Redesigning a helical minibinder for a BLUF domain-containing protein

Target, a BLUF domain-containing protein from Betaproteobacteria: MLTRLIYASETTQALTPAAVQHIVDRARANNTRLHLSGLLLFDSHSFLQVLEGHRAPLSELFGRIAADPRHRRIELLEVTPVDERRFAHWSMGFAAADAAHGELFLRFGGTPQFNPYAMSAAGALGLLERLGAAQSALPAARGRAARA

Starting binder, 76 residues: SHRLGREARREFRRNPDLFQREFLAFLQTPEGRRAYARFLRDVERAARRGGSPEELEEFKLDFLEDLARDYRRRRR

Structure prediction before any mutation:
């Protein structure tokens, strides 16, 4: 059964650029092997992640996340069956949350500051979709003129 | 003026996971954060004024040029 999981957590320490890159590289390798896809949004203190895939490997992966000492205050925003993936472009996409995204944070979370703990599941999903779309657009050519 | 950005875009289109990795690495630098903040502001301002698709492509290539310089420095 195809399932979507969204969770928030806090980092237990400030992440260096090397540590973030290592986390991303490991997540992408694992997700590719398990046929998981998703997007991780972070700032210096918080994570907001969506994961999609079959329920069994997804549940096992979440158990490892919950046991990871780099995560604390883990809160599930959503666990639901879905009919199709919304984040299928990447084995793990990755976006940094910062002040430049304030209008999106306000739109989907009600304040201009990134606070995933104050967001509804629908708000978190909308934010993640917009940031994922913005990032996927960067390497894309002008597709509309080419599709005719 | 966007030669490196266009070349990098072709590679990133063929390899989306590479793009995500290099995009993240660039955003961990002060230069990368400034470049991305500028891109988002330019896109948002143009959208409010009804900016053209050509303007959007220029903003994307400006950012990708900066990313490409950072990426090639690290690959050597």
């Amino acid at each position: 059964m195809l399932t979507r999981l969204i969770y928030a957590s806090e980092t237990t320490q400030a992440l260096t650029p090397a540590a973030v890159q290592h986390i991303v590289d490991r997540a992408r390798a694992n997700n590719t092997r398990l046929h998981l896809s998703g997007l991780l949004l972070f700032d210096s203190h918080s994570f907001l992640q969506v994961l999609e895939g079959h329920r069994a490997p997804l549940s096992e992966l979440f158990g490892r996340i919950a046991a990871d000492p780099r995560h604390r205050r883990i809160e599930l925003l959503e666990v639901t069956p879905v009919d199709e993936r919304r984040f299928a472009h990447w084995s793990m996409g990755f976006a940094a949350a910062d002040a430049a995204h304030g209008e999106l944070f306000l739109r989907f979370g009600g304040t201009p500051q990134f606070n995933p703990y104050a967001m509804s599941a629908a708000g978190a999903l909308g934010l993640l979709e917009r940031l994922g779309a913005a990032q996927s657009a960067l390497p894309a050519a002008r597709g509309r003129a080419a599709r005719a | 003026s966007h030669r490196l950005g266009r070349e990098a875009r072709r590679e990133f289109r063929r390899n989306p996971d590479l793009f995500q990795r290099e995009f993240l690495a660039f955003l961990q630098t002060p230069e990368g954060r400034r470049a991305y903040a500028r891109f988002l502001r330019d896109v948002e301002r143009a959208a409010r004024r009804g900016g053209s698709p050509e303007e959007l492509e220029e903003f994307k290539l400006d950012f990708l040029e900066d990313l490409a310089r950072d990426y090639r420095r690290r690959r050597r």

The target site spans helical stretches around Val20, Leu104 and Ala134, a strand from Gly93 to Ala96, and neighbouring loops. Every structure and outcome here comes from computer prediction, and no binding has been measured.

Each mutant is compared with the parent, the best design so far. Swaps are always in the binder, and the residues they touch are always the target's. The starting binder has no reliably predicted position on the target.

1. Problem: Arg9Met + Lys60Trp alters helices 1 and 4, where neither old residue has known partners. Classify its predicted effect as affinity-enhancing, affinity-reducing or neutral. Solution: Affinity-reducing, by prediction, so the parent stays. The mutant's placement is also uncertain, leaving no contacts to explain the result.

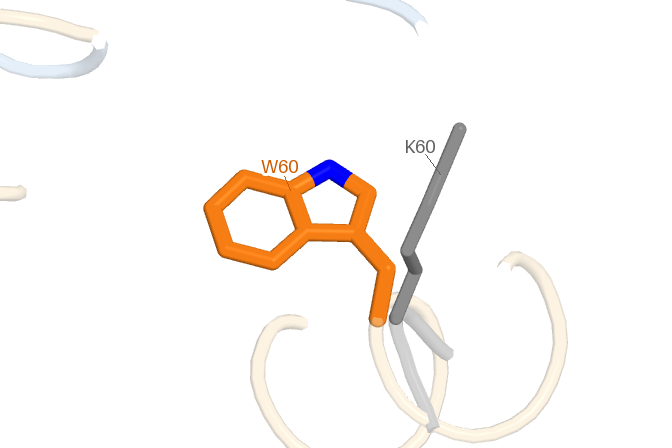
Lys60Trp, with the old binder laid onto the new pose and no target residue near enough to draw; close-ups show old side chains gray, new ones orange and target residues blue. Throughout, dashed lines are the polar contacts of just the one model drawn; some don't hold up in repeat predictions, and the text doesn't count them.

2. Problem: Ala25Asn + Glu57Met changes helices 2 and 4, again without known contacts. How is it expected to bind compared with the parent? Solution: More weakly in the model, and it is dropped. With neither design dependably placed, the cause is unknown.

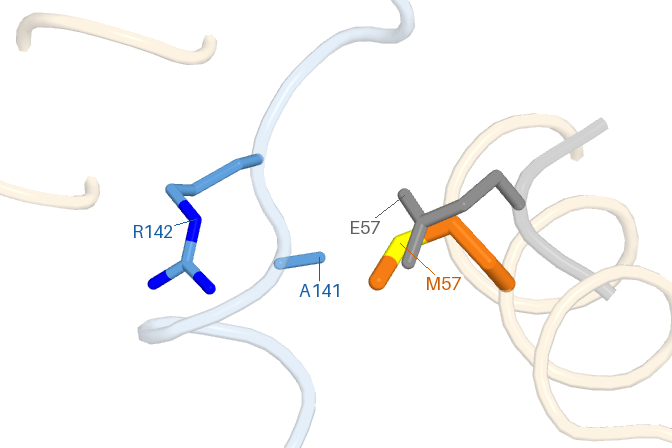
Glu57Met, with target Ala141 and Arg142.

3. Problem: Tyr36Phe removes a hydroxyl from a helix 3 residue with no established partner. Tighter or looser predicted binding? Solution: Looser, as modelled, so the parent stays. The placement remains too uncertain to suggest why.

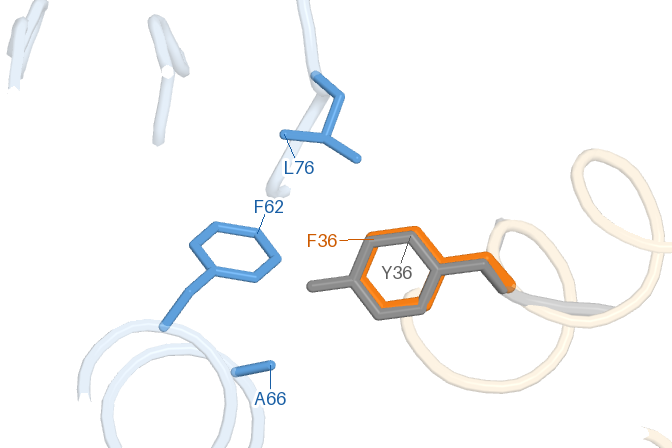
Tyr36Phe, with the old binder laid onto the new pose, and target Phe62, Ala66 and Leu76.

4. Problem: Leu27Gln + Gln28Met exchanges the polar and nonpolar character of two helix 2 neighbours, neither with known contacts. Which is predicted to bind more tightly, mutant or parent? Solution: The mutant, by far, and it becomes the parent. The binder now takes a defined position, with Met28 against target Pro17, Val20 and Phe42, and Gln27 grazing Ala96. Methionine plausibly suits that nonpolar patch, though the two swaps cannot be credited separately.

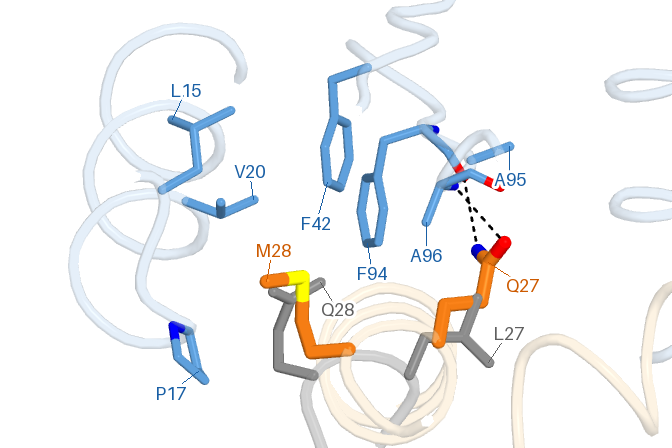
Leu27Gln + Gln28Met, with target Pro17, Val20, Phe42, Phe94 and Ala96.

5. Problem: Phe63Trp enlarges a helix 4 ring that rests on target Leu138. Classify its predicted effect on affinity. Solution: Strongly affinity-reducing in the model, so it is dropped. The binder loses its defined position, perhaps because the larger ring does not fit.

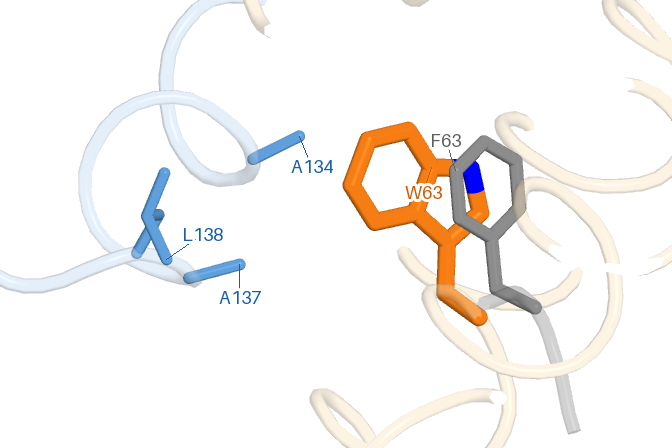
Phe63Trp, with target Ala134, Ala137 and Leu138.

6. Problem: In Arg21Tyr + Lys60Gln, the arginine in helix 2 lies against target Gln21, while the lysine hydrogen-bonds to the Ala137 backbone and touches Leu138. How should it bind relative to the parent? Solution: More weakly, by prediction, and the parent stays. Tyr21 still meets Gln21 and Gln60 keeps the hydrogen bond, but the Leu138 contact goes, as does binder Tyr36's contact with Leu131. Lysine's longer hydrocarbon stem may matter, although either swap could be responsible.

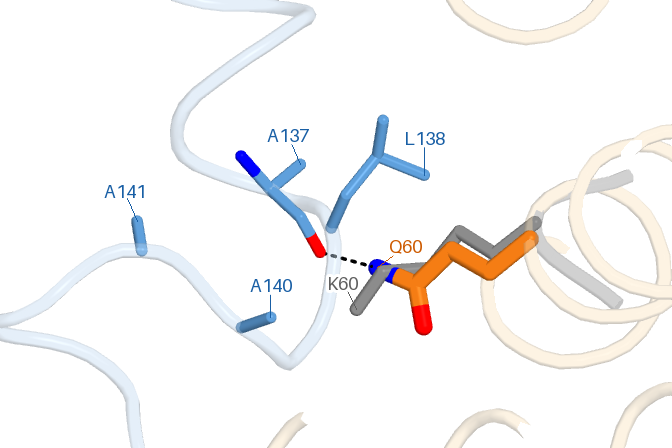
Lys60Gln, with target Ala137, Leu138, Ala140 and Ala141.

7. Problem: Pro16Arg replaces a helix 2 proline that just brushes target Trp90. Tighter or looser predicted binding? Solution: Tighter, as modelled, making this the parent. Arg16 lies against Trp90 and hydrogen-bonds to the His89 backbone; its reach and its hydrogen-bond donors, which proline lacks, probably suit this loop. Binder Gln20 gains contact with Arg28, and binder Gln27 and Met28 with Phe94, while Met28 leaves Phe42 and Tyr36 leaves Leu138.

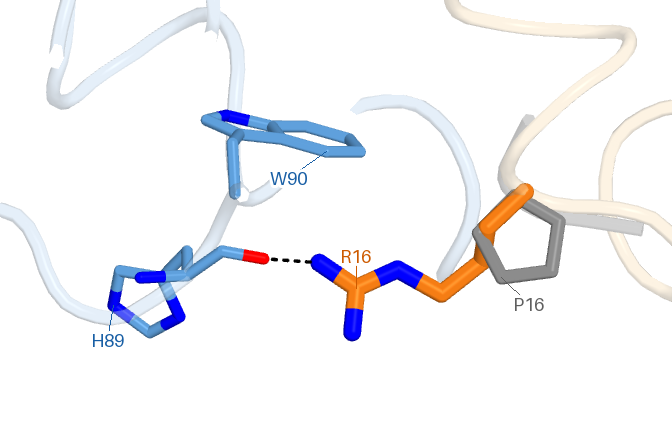
Pro16Arg, with target His89 and Trp90.

8. Problem: Leu24Phe changes a helix 2 residue nestled among target Val20, Gln21, Val24 and Phe94. Is mutant or parent expected to bind more tightly? Solution: The parent, which stays. Phe24 loses Val24, and three other binder residues lose contacts: Arg21 with Gln21, Met28 with Val20, and Glu57 with Arg142. The ring seems too bulky to seat the helix closely.

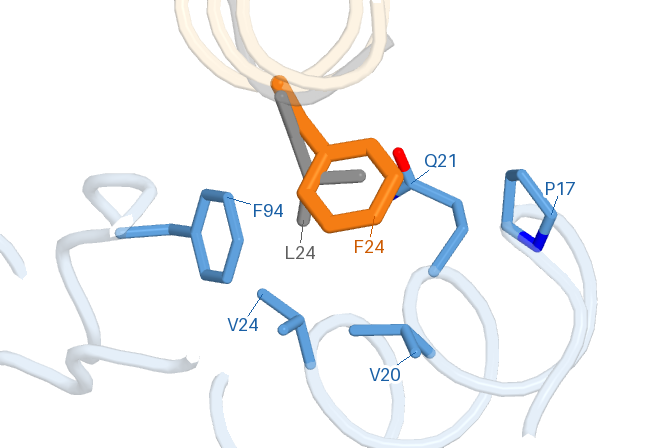
Leu24Phe, with target Val20, Gln21, Val24 and Phe94.

9. Problem: Tyr36Phe + Glu44Gln alters helix 3. The tyrosine touches target Gln135 and hydrogen-bonds to the backbone of Leu131 and Gln135; the glutamate forms salt bridges with Arg107 and Arg130. Classify the predicted effect. Solution: Affinity-reducing, by prediction, so it is dropped. Phe36 trades hydrogen bonds for contact with Ala134 and Leu138, while neutral Gln44 only skims the arginines. Despite some gains elsewhere, losing the salt bridges is a plausible cost, though it is not tested alone.

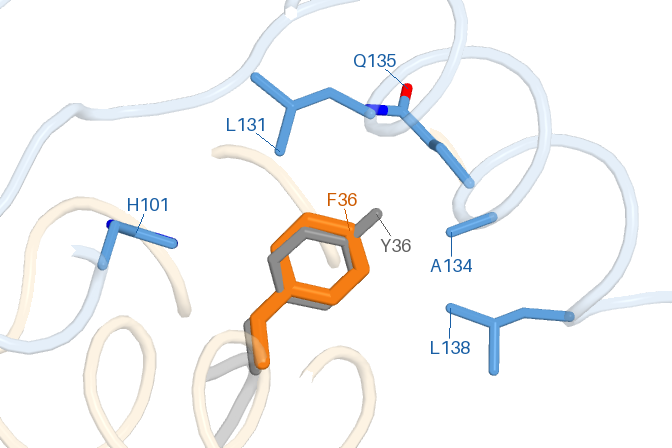
Tyr36Phe, with target His101, Leu131, Ala134, Gln135 and Leu138.

10. Problem: Gln27Leu + Leu61Gln replaces a glutamine lying against target Phe94 and a helix 4 leucine grazing Arg142. How is it expected to bind compared with the parent? Solution: Far more weakly in the model, and the parent stays. No dependable placement survives. The earlier designs with Leu27 also lack one, which casts suspicion on that residue without clearing Gln61.

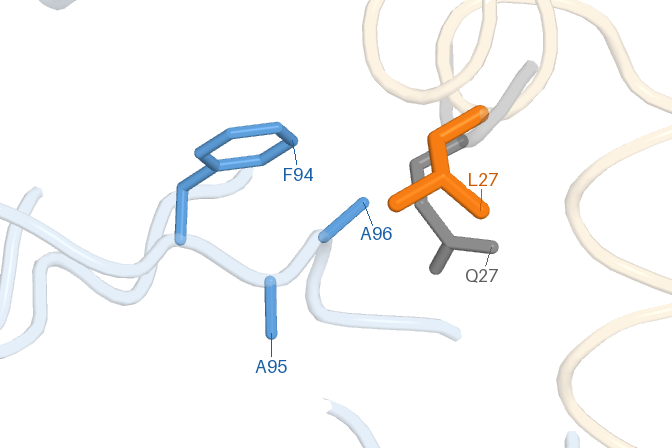
Gln27Leu, with target Phe94, Ala95 and Ala96.

11. Problem: Leu24Phe + Gln27Thr changes two residues that touch target Phe94, the leucine also meeting Val20, Gln21 and Val24. Tighter or looser predicted binding? Solution: Much looser, as modelled, so it is dropped. Phe24 again misses Val24, Thr27 only brushes Ala96, and binder Arg33 loses Ala96. The setback exceeds that of Leu24Phe alone, suggesting threonine is too short to stand in for glutamine along the strand.

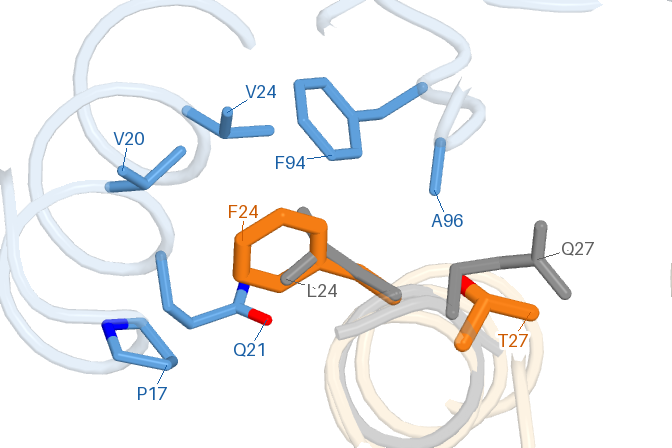
Leu24Phe + Gln27Thr, with target Val20, Gln21, Val24, Phe94 and Ala96.

12. Problem: Arg9Leu + Tyr36Phe replaces an arginine with no lasting partner and the tyrosine bonded to the backbone of target Leu131 and Gln135. Which is predicted to bind more tightly, mutant or parent? Solution: The mutant, which becomes the parent. Leu9 meets Pro139, and Phe36 settles among His101, Ala134, Gln135 and Leu138. Binder Leu24 and Met28 gain Phe42 and Ala37 gains His101, while Gln27 and Met28 leave Phe94. Added nonpolar contact may explain the gain, but Tyr36Phe appears in two losing mutants and cannot take the credit alone.

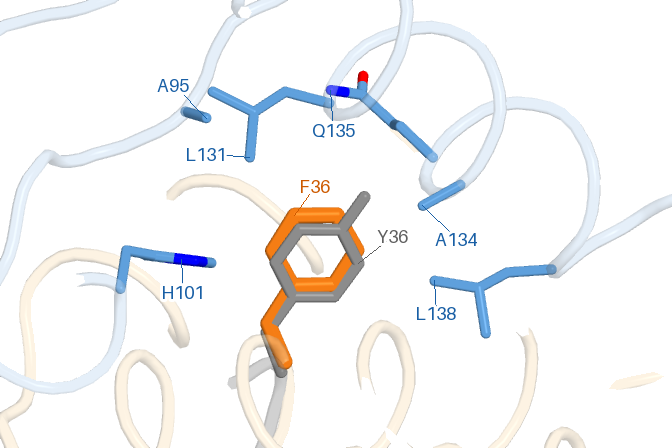
Tyr36Phe, with target His101, Ala134, Gln135 and Leu138.

13. Problem: In Phe19Glu + Arg33Thr, the helix 2 phenylalanine touches target Trp90, Leu138 and Pro139, and the helix 3 arginine touches Ala96 and forms a salt bridge with Asp98. Classify the predicted effect. Solution: Strongly affinity-reducing in the model, so the parent stays. The binder shifts: Glu19 keeps only Pro139, Thr33 touches Asp98 without a salt bridge, and binder Arg16 and Gln20 leave Trp90. Putting charge in a nonpolar patch and removing an ion pair could both hurt.

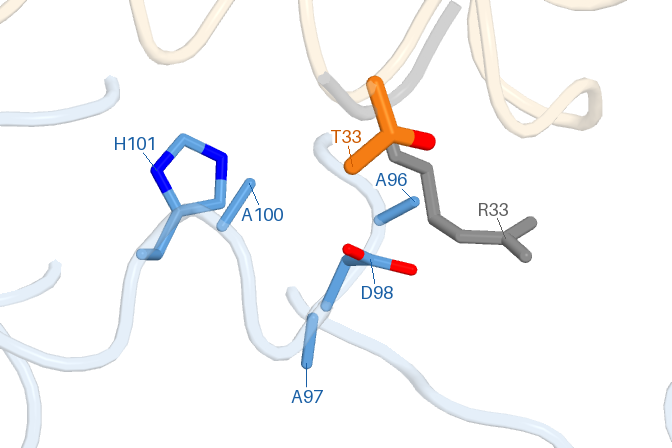
Arg33Thr, with target Ala96, Asp98 and His101.

14. Problem: Phe23Asn + Leu64Asp replaces a helix 2 ring lying against target Gln135 and Leu138, and a helix 4 leucine skimming Leu138. How should it bind relative to the parent? Solution: Far more weakly, by prediction, and it is dropped. Its position becomes uncertain, probably because polar groups cover Leu138 poorly or disturb the binder's own core.

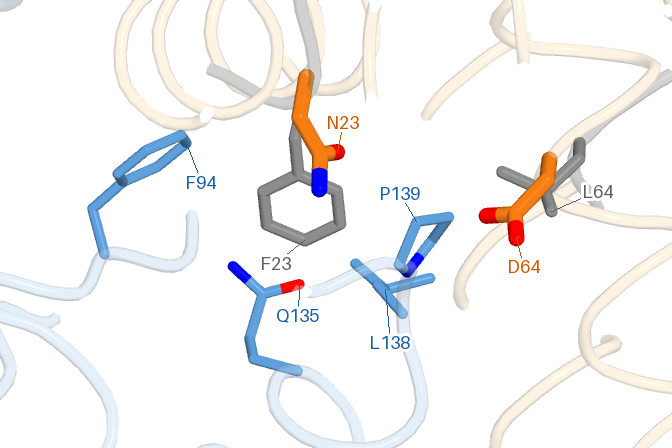
Phe23Asn + Leu64Asp, with target Phe94, Gln135, Leu138 and Pro139.

15. Problem: Phe36Leu changes the ring set among target His101, Ala134, Gln135 and Leu138. Tighter or looser predicted binding? Solution: Much looser, as modelled, so the parent stays. Leu36 reaches only His101, which binder Ala37 loses, and Gln27's new contacts with the strand do not compensate. Leucine appears too small to span this pocket.

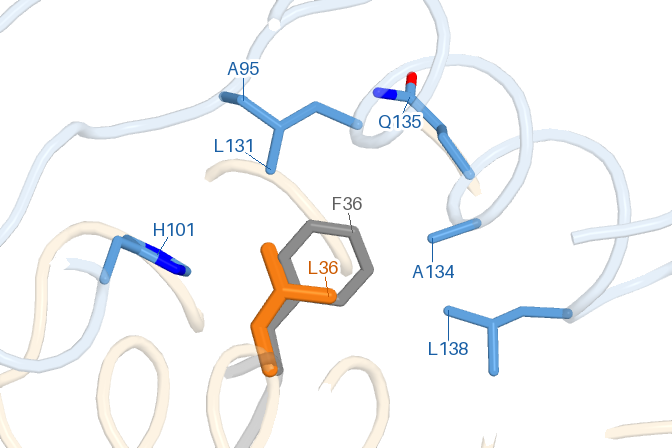
Phe36Leu, with target His101, Ala134, Gln135 and Leu138.

16. Problem: Asp17Glu + Phe36His alters that same ring and a helix 2 aspartate grazing target Arg28. Is mutant or parent expected to bind more tightly? Solution: The parent, by a wide margin, and it stays. Glu17 finds no lasting partner, and His36 exchanges all its packing for a hydrogen bond to His101. A smaller, polar ring probably fills the pocket badly, though Glu17 may contribute.

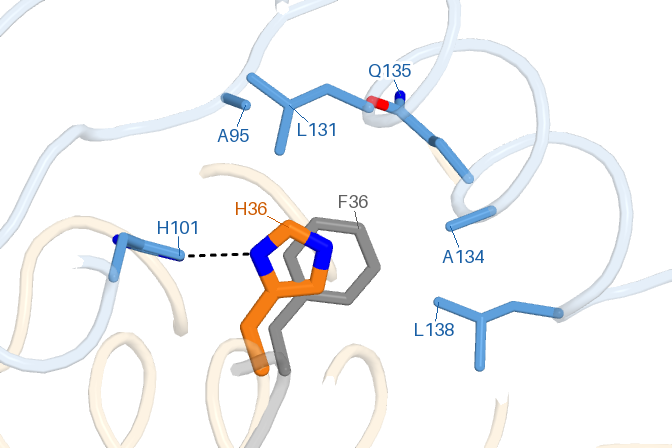
Phe36His, with target His101, Ala134, Gln135 and Leu138.

17. Problem: In Leu24Asp + Ala37Gln, the leucine touches target Val20, Gln21, Val24, Phe42 and Phe94, and the helix 3 alanine sits against Ala100 and His101. Classify the predicted effect. Solution: Strongly affinity-reducing in the model, so it is dropped. The binder docks differently, with Asp24 forming a salt bridge to Arg64 and Gln37 brushing Glu60. The original site probably cannot accept buried charge at position 24, extra bulk at 37, or both.

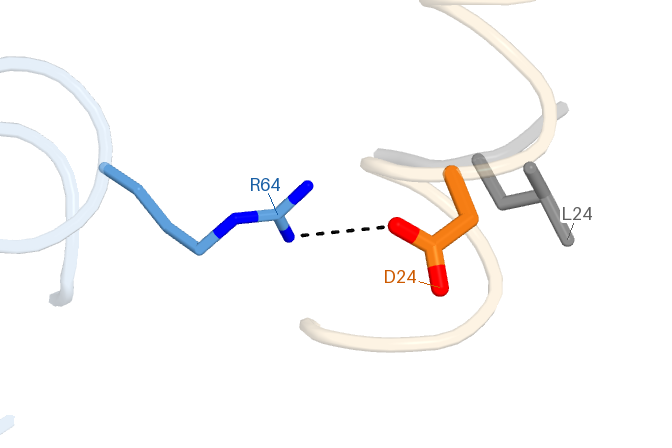
Leu24Asp, with the old binder laid onto the new pose, and target Arg64.

18. Problem: Leu24Val + Tyr71Arg changes that same leucine and a helix 4 tyrosine with no lasting target contact. How is it expected to bind compared with the parent? Solution: More tightly, by prediction, and it becomes the parent. Binder Val24 keeps target Gln21, Val24 and Phe94, while Arg71 finds no steady partner. Binder Gln27 and Met28 regain Phe94, though Met28 leaves Phe42 and Arg21 comes near the like-charged target Arg28. A smaller nonpolar residue may let helix 2 settle closer to the strand, but an indirect effect of Arg71 is possible.

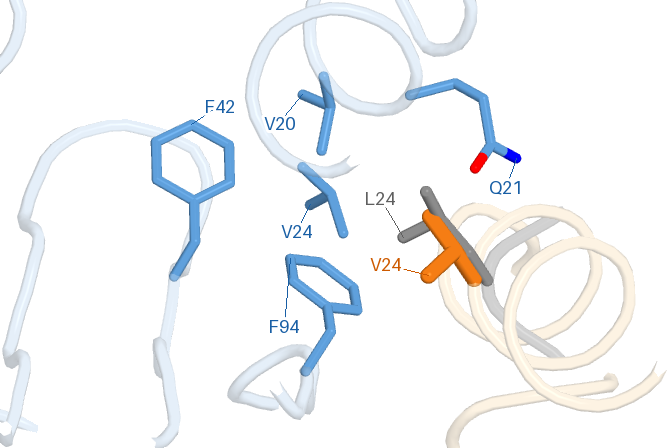
Leu24Val, with target Val20, Gln21, Val24, Phe42 and Phe94.

The best design carries Arg9Leu + Pro16Arg + Leu24Val + Leu27Gln + Gln28Met + Tyr36Phe + Tyr71Arg. It has a confidently modelled interface and is predicted to bind far better than the start.

Final binder: SHRLGREALREFRRNRDLFQREFVAFQMTPEGRRAFARFLRDVERAARRGGSPEELEEFKLDFLEDLARDRRRRRR

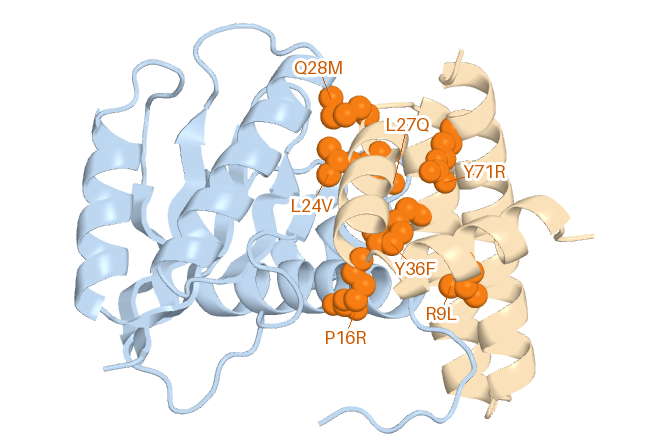
The final complex, with the target pale blue, the binder pale orange and side chains that differ from the start as orange spheres.

For this target, the predictions favor an interface carried mainly by binder helices 2 and 3, with a largely nonpolar centre. Phenylalanines at binder positions 19, 23, 36, 39 and 63 surround target Leu138, and Leu9 covers Pro139. Toward target Phe94, the favored combination is a compact nonpolar residue at 24, glutamine at 27 and methionine at 28, with small Ala37 nearby against target His101.

Around that centre, they favor long polar side chains: binder Arg16 at target His89 and Trp90, Arg33 at Asp98, Glu44 at Arg107 and Arg130, and Lys60 at the Ala137 backbone.

Single swaps argue against phenylalanine at 24, leucine at 36 and tryptophan at 63. Paired swaps, where blame is less certain, argue against shortening Gln27, breaking the salt bridges, and placing polar or charged groups in the nonpolar centre.